Nanobody designs against hydrogenase maturation factor HypC

The target was hydrogenase maturation factor HypC from a Clostridiales bacterium.

Target sequence: MCLAIPAKVINMNNAHAEVDIMGVRKTVNILLVDDLNVGDKVMVHAGFAISKIEDEYFYFLEDTLQEMLGGSS

Starting nanobody, numbered sequentially along the chain: QVQLQESGGGLVQAGGSLRLSCTYSGQTSSVIAIGWFRQAPGKERETVATITFDIGSIQYADAVKGRFTISRDNAKDTVYLEMNSLKPEDTAVYYCASVSESYDGVPEDNWGQGTQVTVSS

In silico complex, binder last:
């Protein structure tokens, strides 16, 4: 199990955001990450965002996790 | 419920030091992260420093790296912000805020009332 999981910000409301984690939508707290916008990528731990990450790293992590979970049909 | 109280603000000369305290109470075992934030007049609130409790990740704003240190005293339910080499541009109201686990699984944030830090030249 990863300490943190890559997510894409879909929508934002104050200190919360709806994020996409490998196709699943989830609400997370974004208090600790500045200057976040829709479309940005974050690492999520325990239901809150801990850092913003670059697109290249996000897609690498997402692909890696997808392979490990056997999510491809 | 988590309540937060900041203390330690005041007036200090440039180059001086202050230590801010953020004491949290209530359901303290639910607190999973603490952040220090600041807001100067006419400016947006900004993150200063953050600490996550279970993985121990600490992050600082670029403007304060090397001058400010965040730390935690678990026994006192307190997070500190040690501020050294203070500059007039550090003048702001400083807030602490918590991220806490909640019943519905979506962590909630709670805010202190703020403490004024004024750095004179």
């Amino acid at each position: 199990m990863c300490l943190a999981i890559p997510a894409k910000v879909i929508n934002m409301n104050n200190a919360h955001a709806e994020v996409d984690i490998m196709g699943v939508r989830k609400t997370v707290n974004i208090l600790l990450v500045d200057d976040l916008n829709v479309g940005d990528k974050v690492m999520v731990h325990a239901g809150f965002a801990i850092s913003k990450i670059e697109d290249e790293y996000f897609y690498f992590l997402e692909d890696t996790l997808q392979e490990m979970l056997g999510g491809s049909s | 419920q988590v309540q937060l109280q900041e203390s330690g603000g005041g007036l200090v000369q440039a180059g001086g030091s202050l230590r801010l305290s953020c004491t949290y109470s209530g359901q303290t075992s639910s607190v999973i992260a603490i952040g220090w934030f600041r807001q100067a007049p006419g400016k947006e609130r900004e993150t200063v420093a953050t600490i996550t409790f279970d993985i121990g990740s600490i992050q600082y704003a670029d403007a304060v790296k090397g001058r400010f240190t965040i730390s935690r005293d678990n026994a006192k339910d307190t997070v500190y912000l040690e501020m050294n080499s203070l500059k007039p541009e550090d003048t702001a109201v400083y807030y602490c805020a918590s991220v806490s686990e909640s019943y519905d699984g979506v962590p909630e944030d709670n805010w202190g009332q703020g403490t004024q830090v004024t750095v004179s030249s």

Every structure and outcome described here was computed, and none rests on a binding measurement.

The first design carried T52->I in the nanobody's CDR2 and was predicted to strengthen binding. Threonine had rested against target F48; isoleucine kept that contact and also reached target I50. Replacing a hydroxyl with hydrocarbon probably suited these two nonpolar neighbors. The gain came despite the loss of a hydrogen bond from binder Q59 to the backbone of target I50, and this design became the current lead.

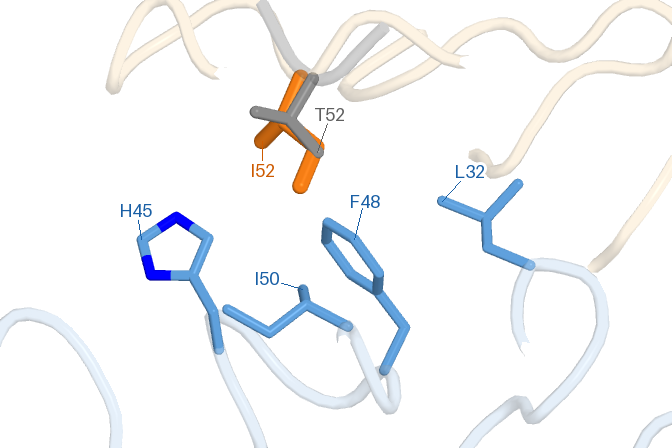
T52->I is shown with the old side chain in gray, the new one in orange, and target L32, H45, F48 and I50 in blue. These views use one predicted model apiece and draw its polar contacts as dashes; the text follows the consensus of the predictions, so the two can differ.

I55->Y, further along CDR2, was predicted to weaken binding. In the current lead, the isoleucine lay against target L3 and H45. With tyrosine the complex could not be modelled reliably, so its contacts were unknown, though a broad, rigid ring may have been hard to fit there. I55 was retained.

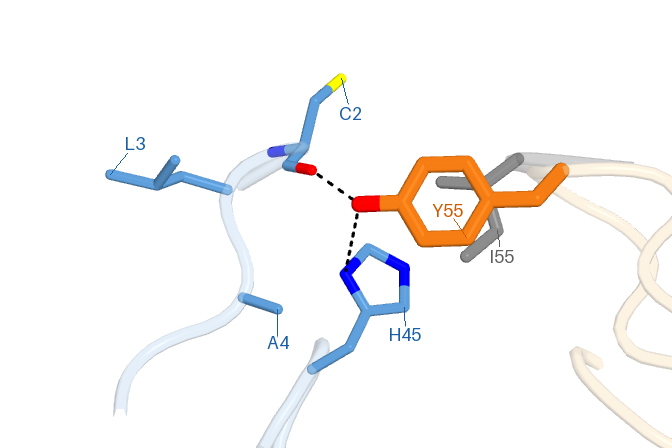
I55->Y is shown with target C2, L3, A4 and H45.

In CDR3, the edit V106->L was also expected to weaken binding. Valine had sat against target H16 and T27, both on strands, whereas the leucine design had no dependable placement. Both side chains are nonpolar, so the difference plausibly lay in shape, leucine being longer and branching further from the backbone. The edit was dropped.

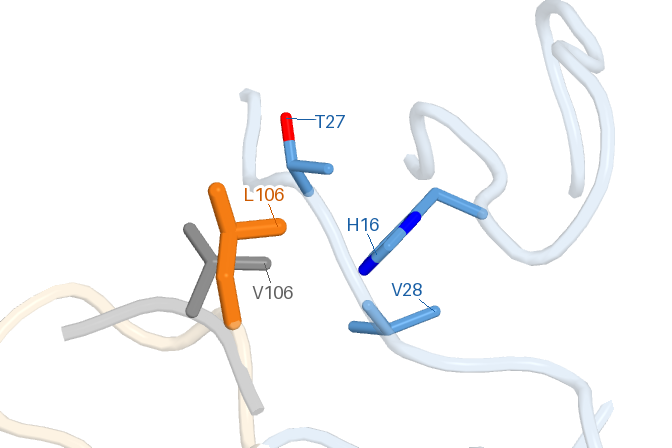
V106->L appears beside target H16, T27 and V28.

Next came D54->E in CDR2, which was predicted to weaken binding sharply. The aspartate had both hydrogen-bonded to target H45 and lain against it. Glutamate offered the same charge on a longer side chain, yet gave no trustworthy model. This suggested that the acidic group had to sit at a particular distance from the backbone, and D54 stayed.

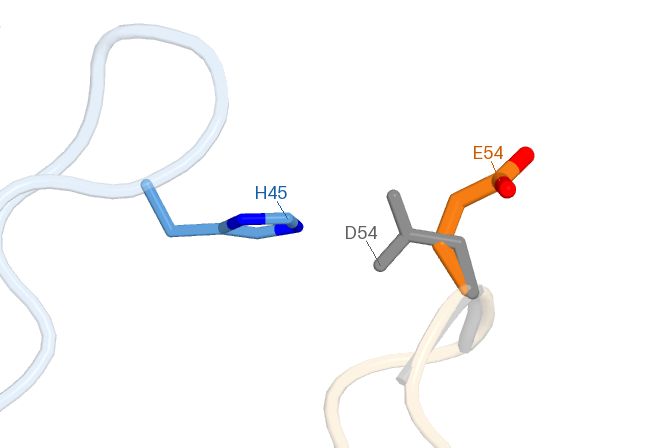
D54->E is shown near target H45, with the variant laid onto the earlier design's pose.

With I52->V, predicted binding was essentially unchanged. Valine held the isoleucine's contacts with target F48 and I50 and added one with H45, while binder P107 lost its backbone hydrogen bond to target H16. Either branched, nonpolar side chain appeared to serve at this position. The current lead kept I52.

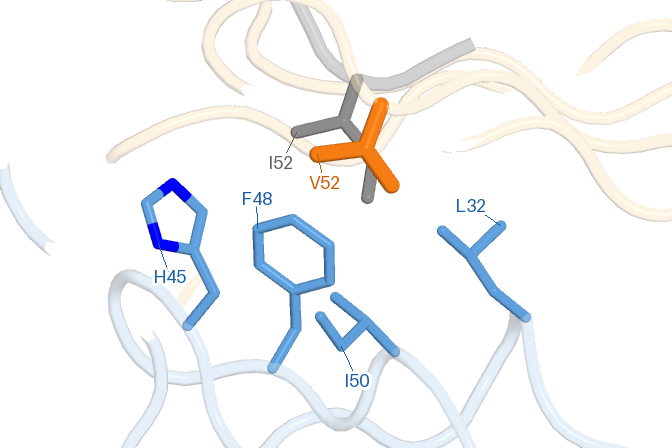
I52->V is drawn with target L32, H45, F48 and I50.

The design with D54->I was predicted to weaken binding greatly. An isoleucine side chain cannot make the hydrogen bond that aspartate had made to target H45, and the variant's position on the target was uncertain. Nonpolar bulk was apparently no substitute for the short polar group, and the edit was discarded.

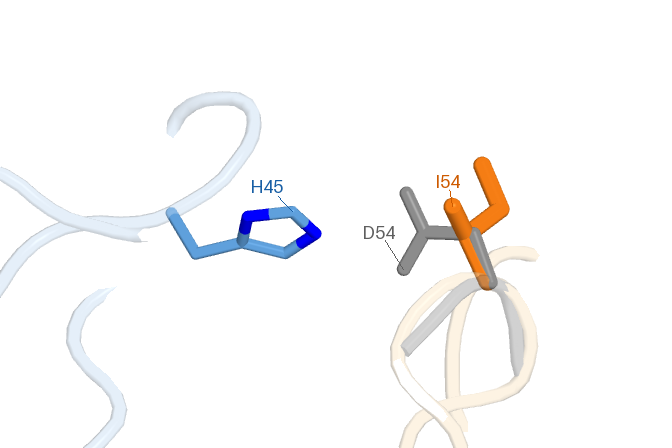
D54->I is overlaid on the earlier design's pose, next to target H45.

At the edge of CDR1, G35->L was expected to weaken binding severely. The glycine had only grazed target L32, and no reliable complex emerged with leucine. Light contact need not mean spare room: the added side chain may have crowded the target or neighboring nanobody residues. The glycine remained.

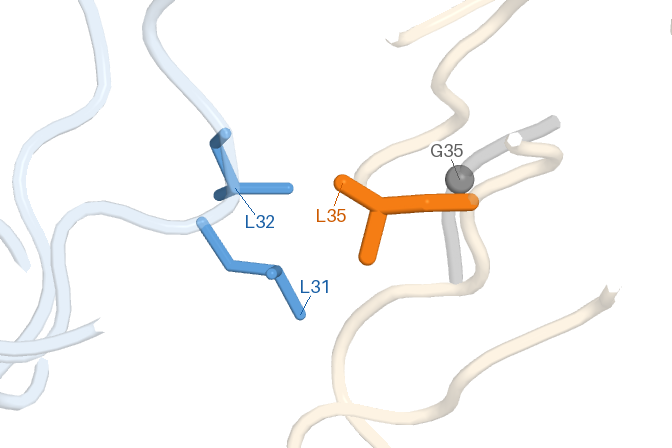
G35->L is shown beside target L31 and L32.

I55->E left predicted binding about where it was. Isoleucine had touched target L3 and H45; glutamate gave up L3 but stayed against H45 and formed a hydrogen bond with it. Meanwhile, binder D54 no longer nestled against H45, and binder P107 lost its backbone hydrogen bond to target H16. The new bond may simply have offset these losses, and the edit was not adopted.

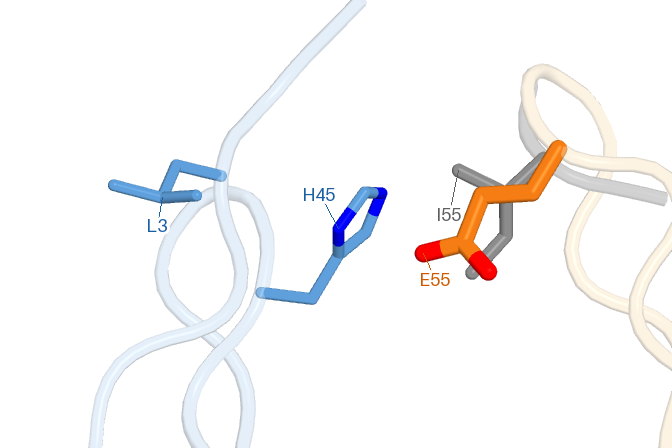
I55->E appears with target L3 and H45.

For G35->S in CDR1, the prediction was much weaker binding. Where glycine had brushed target L32, serine left the complex without a credible placement. Since a small polar side chain fared as poorly as leucine, the position seemed to need either very little volume or the backbone freedom of glycine. G35 was again kept.

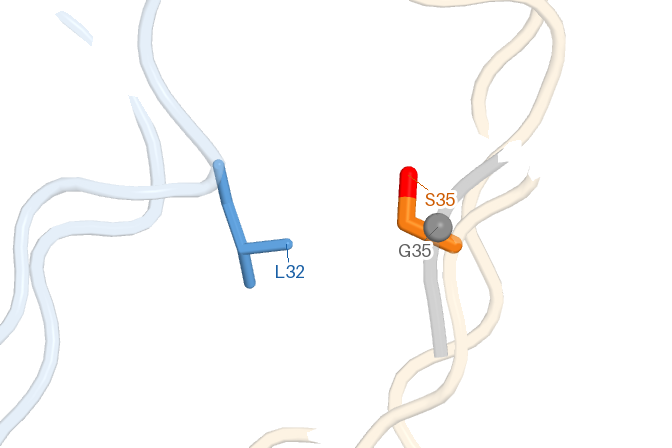
G35->S is drawn next to target L32.

The CDR3 edit D109->I was predicted to weaken binding by a large margin. Aspartate had hydrogen-bonded to target N29 while resting against target L31. Isoleucine might have suited the leucine, but its side chain could not bond to the asparagine, and the resulting model was unreliable. The polar interaction was the likely loss, and the edit was set aside.

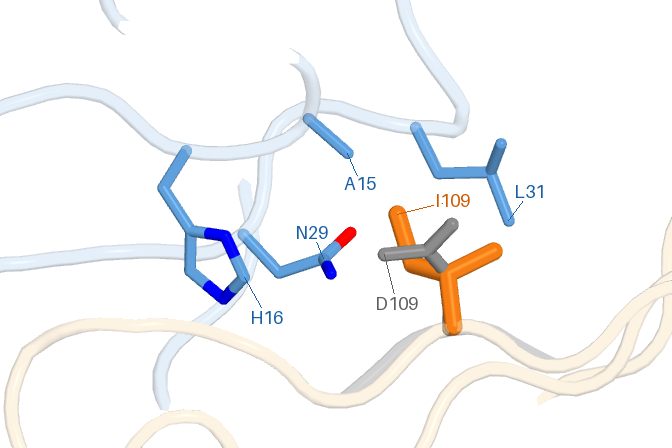
D109->I is laid onto the earlier design's pose, with target A15, H16, N29 and L31.

S57->L, in CDR2, was predicted to strengthen binding. Serine had made no consistent contact with the target, whereas leucine just reached target I50. The hydrogen bond from binder Q59 to the backbone of that same residue also returned. The leucine may have extended the nonpolar cover over I50 and helped settle this part of the nanobody. This design, carrying I52 and L57, became the current lead.

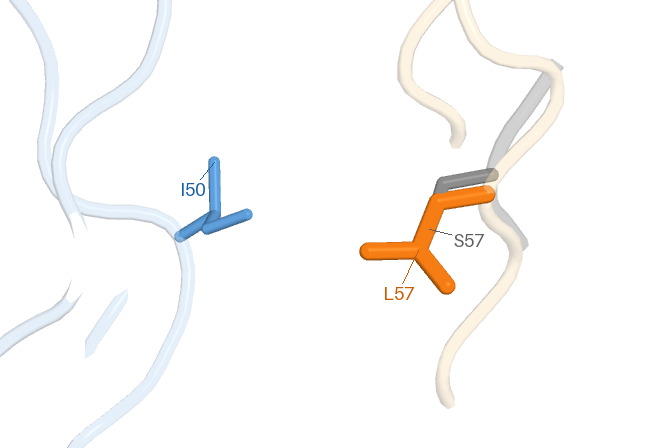
S57->L is shown near target I50.

The following design added E108->Y in CDR3 and was expected to strengthen binding. Glutamate had made only glancing contact with target N29; tyrosine lightly touched both N29 and H16, while binder V106 lost its contact with H16. These small shifts did not clearly explain the gain, though an uncharged ring may have suited the edge of the site better than a carboxylate. Y108 joined the current lead.

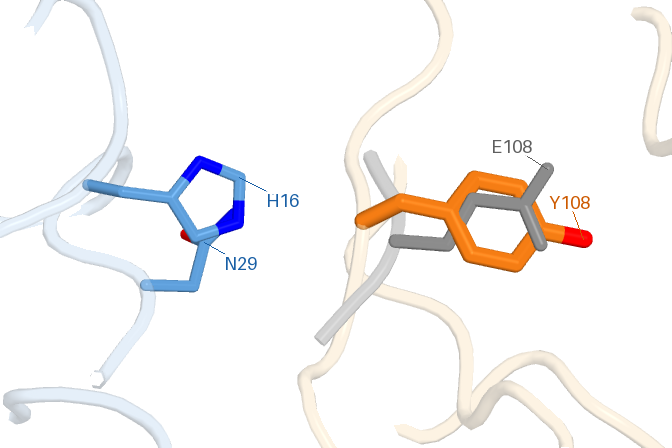
E108->Y appears alongside target H16 and N29.

Back in CDR2, I55->L made no appreciable difference to predicted binding. In the current lead, isoleucine now contacted only target H45, and leucine contacted both H45 and L3. The two side chains are alike in size and chemistry, and reaching L3 brought no evident benefit. I55 stayed in place.

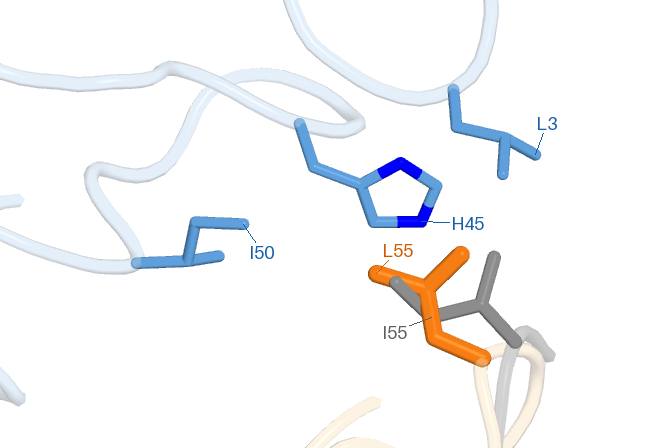
I55->L is drawn with target L3, H45 and I50.

I55->H was predicted to weaken binding substantially. The histidine lay against target H45 just as isoleucine had, so the contacts did not account for the loss. Together with the tyrosine result, it suggested that aromatic rings fitted this position poorly. The edit was not carried forward.

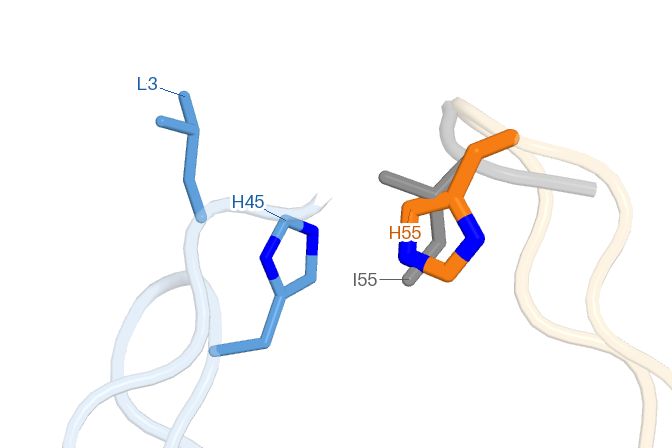
I55->H is shown with target L3 and H45.

Another CDR1 design, G35->V, was computed to weaken binding drastically. Glycine's faint contact with target L32 gave way to a model too uncertain to interpret. Valine thus behaved like leucine and serine, supporting the inference that this spot had little tolerance for a side chain, polar or not. The current lead kept its glycine.

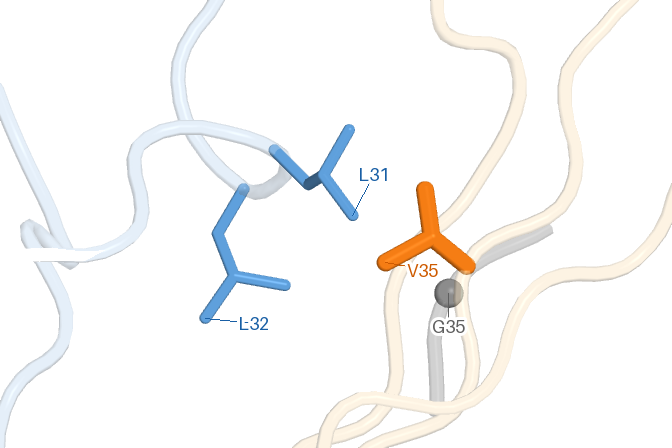
G35->V appears next to target L31 and L32.

The edit I55->G in CDR2 was expected to weaken binding greatly. It removed the side chain that had leaned on target H45, and the nanobody could no longer be placed with confidence. Lost contact and a more flexible loop could both have contributed. Across the variants here, a medium-sized, non-aromatic side chain seemed to be the common requirement, and I55 was retained.

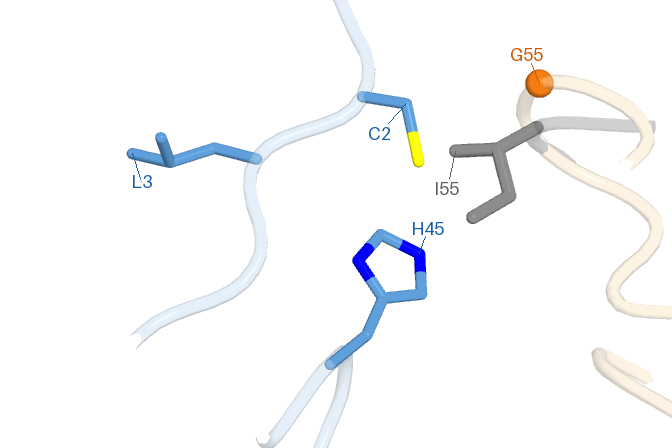
I55->G is drawn with target C2, L3 and H45.

In CDR3, D109->E was predicted to strengthen binding. Glutamate preserved the aspartate's hydrogen bond to target N29 and its contact with L31, and also reached target A15. Unlike isoleucine, it kept the carboxylate, and its extra methylene probably allowed more nonpolar contact without sacrificing the bond. The design became the current lead, with E109 added to I52, L57 and Y108.

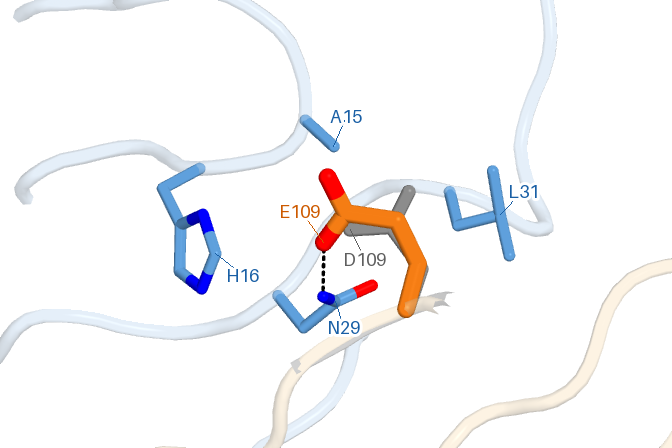
D109->E is shown among target A15, H16, N29 and L31.

D54->S in CDR2 was predicted to weaken binding. Serine still hydrogen-bonded to target H45 but no longer lay against it as aspartate had. The penalty was milder than those seen earlier for glutamate and isoleucine, suggesting that a short hydrogen-bonding group did part of the job, while aspartate's fuller contact or its charge supplied the rest. D54 was kept.

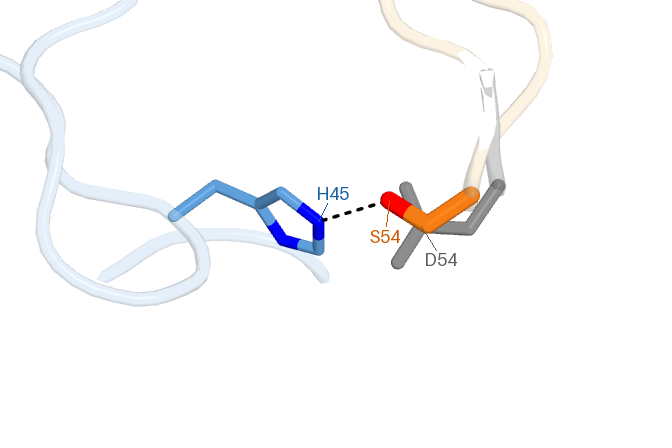
D54->S appears beside target H45.

With P107->G in CDR3, binding was predicted to weaken considerably. Glycine kept the backbone hydrogen bonds to target H16 and N29, and exchanged the proline's close contact with target G47 for a hydrogen bond between their backbones. Binder E109 also lost touch with target A15. The proline ring probably mattered both for covering G47 and for stiffening the loop, which the new bond could not replace. The edit was rejected.

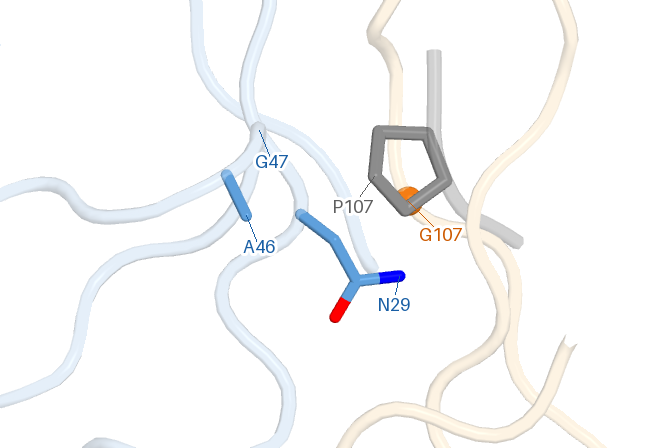
P107->G is drawn with target N29, A46 and G47.

The best design overall combined T52->I, S57->L, E108->Y and D109->E. It was predicted to bind far more strongly than the starting nanobody, and its interface was modelled with confidence.

Final sequence: QVQLQESGGGLVQAGGSLRLSCTYSGQTSSVIAIGWFRQAPGKERETVATIIFDIGLIQYADAVKGRFTISRDNAKDTVYLEMNSLKPEDTAVYYCASVSESYDGVPYENWGQGTQVTVSS

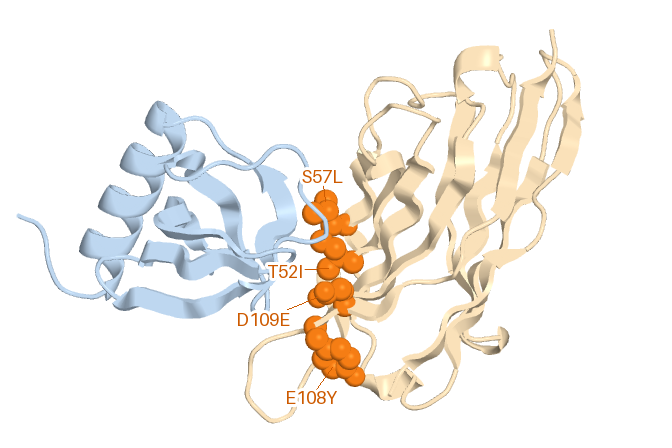
The whole final complex is shown with the target in pale blue, the binder in pale orange, and the side chains that differ from the start as orange spheres.

The predictions favored a binder that covered the target's nonpolar L31, L32, F48 and I50 and met the polar residues around them with well-placed hydrogen bonds. In the final model, binder I32, A33, I52 and V99 gathered around target F48, while binder F37, T50, V99 and W111 covered target L31 and L32. Binder T47 hydrogen-bonded to target D34, and binder Q59 to the backbone of target I50. Of these binder positions only 52 was varied, and it did best with isoleucine or valine. Leucine was preferred to serine at binder position 57, near target I50.

At target H45, the predictions favored aspartate at binder position 54 and a medium-sized, non-aromatic neighbor at 55, where isoleucine, leucine and glutamate were comparable. Around target H16, T27 and N29, they favored a CDR3 with compact valine at 106, proline at 107, tyrosine at 108 and an acid at 109, preferably glutamate.

The edits to avoid, on these predictions, were adding a side chain at binder G35, replacing D54, putting an aromatic ring or glycine at 55, lengthening V106 to leucine, trading P107 for glycine, and making 109 nonpolar. Binder E44 sat near the like charge of target D35 in the final model, but was never edited, so any cost of that pairing remained unknown.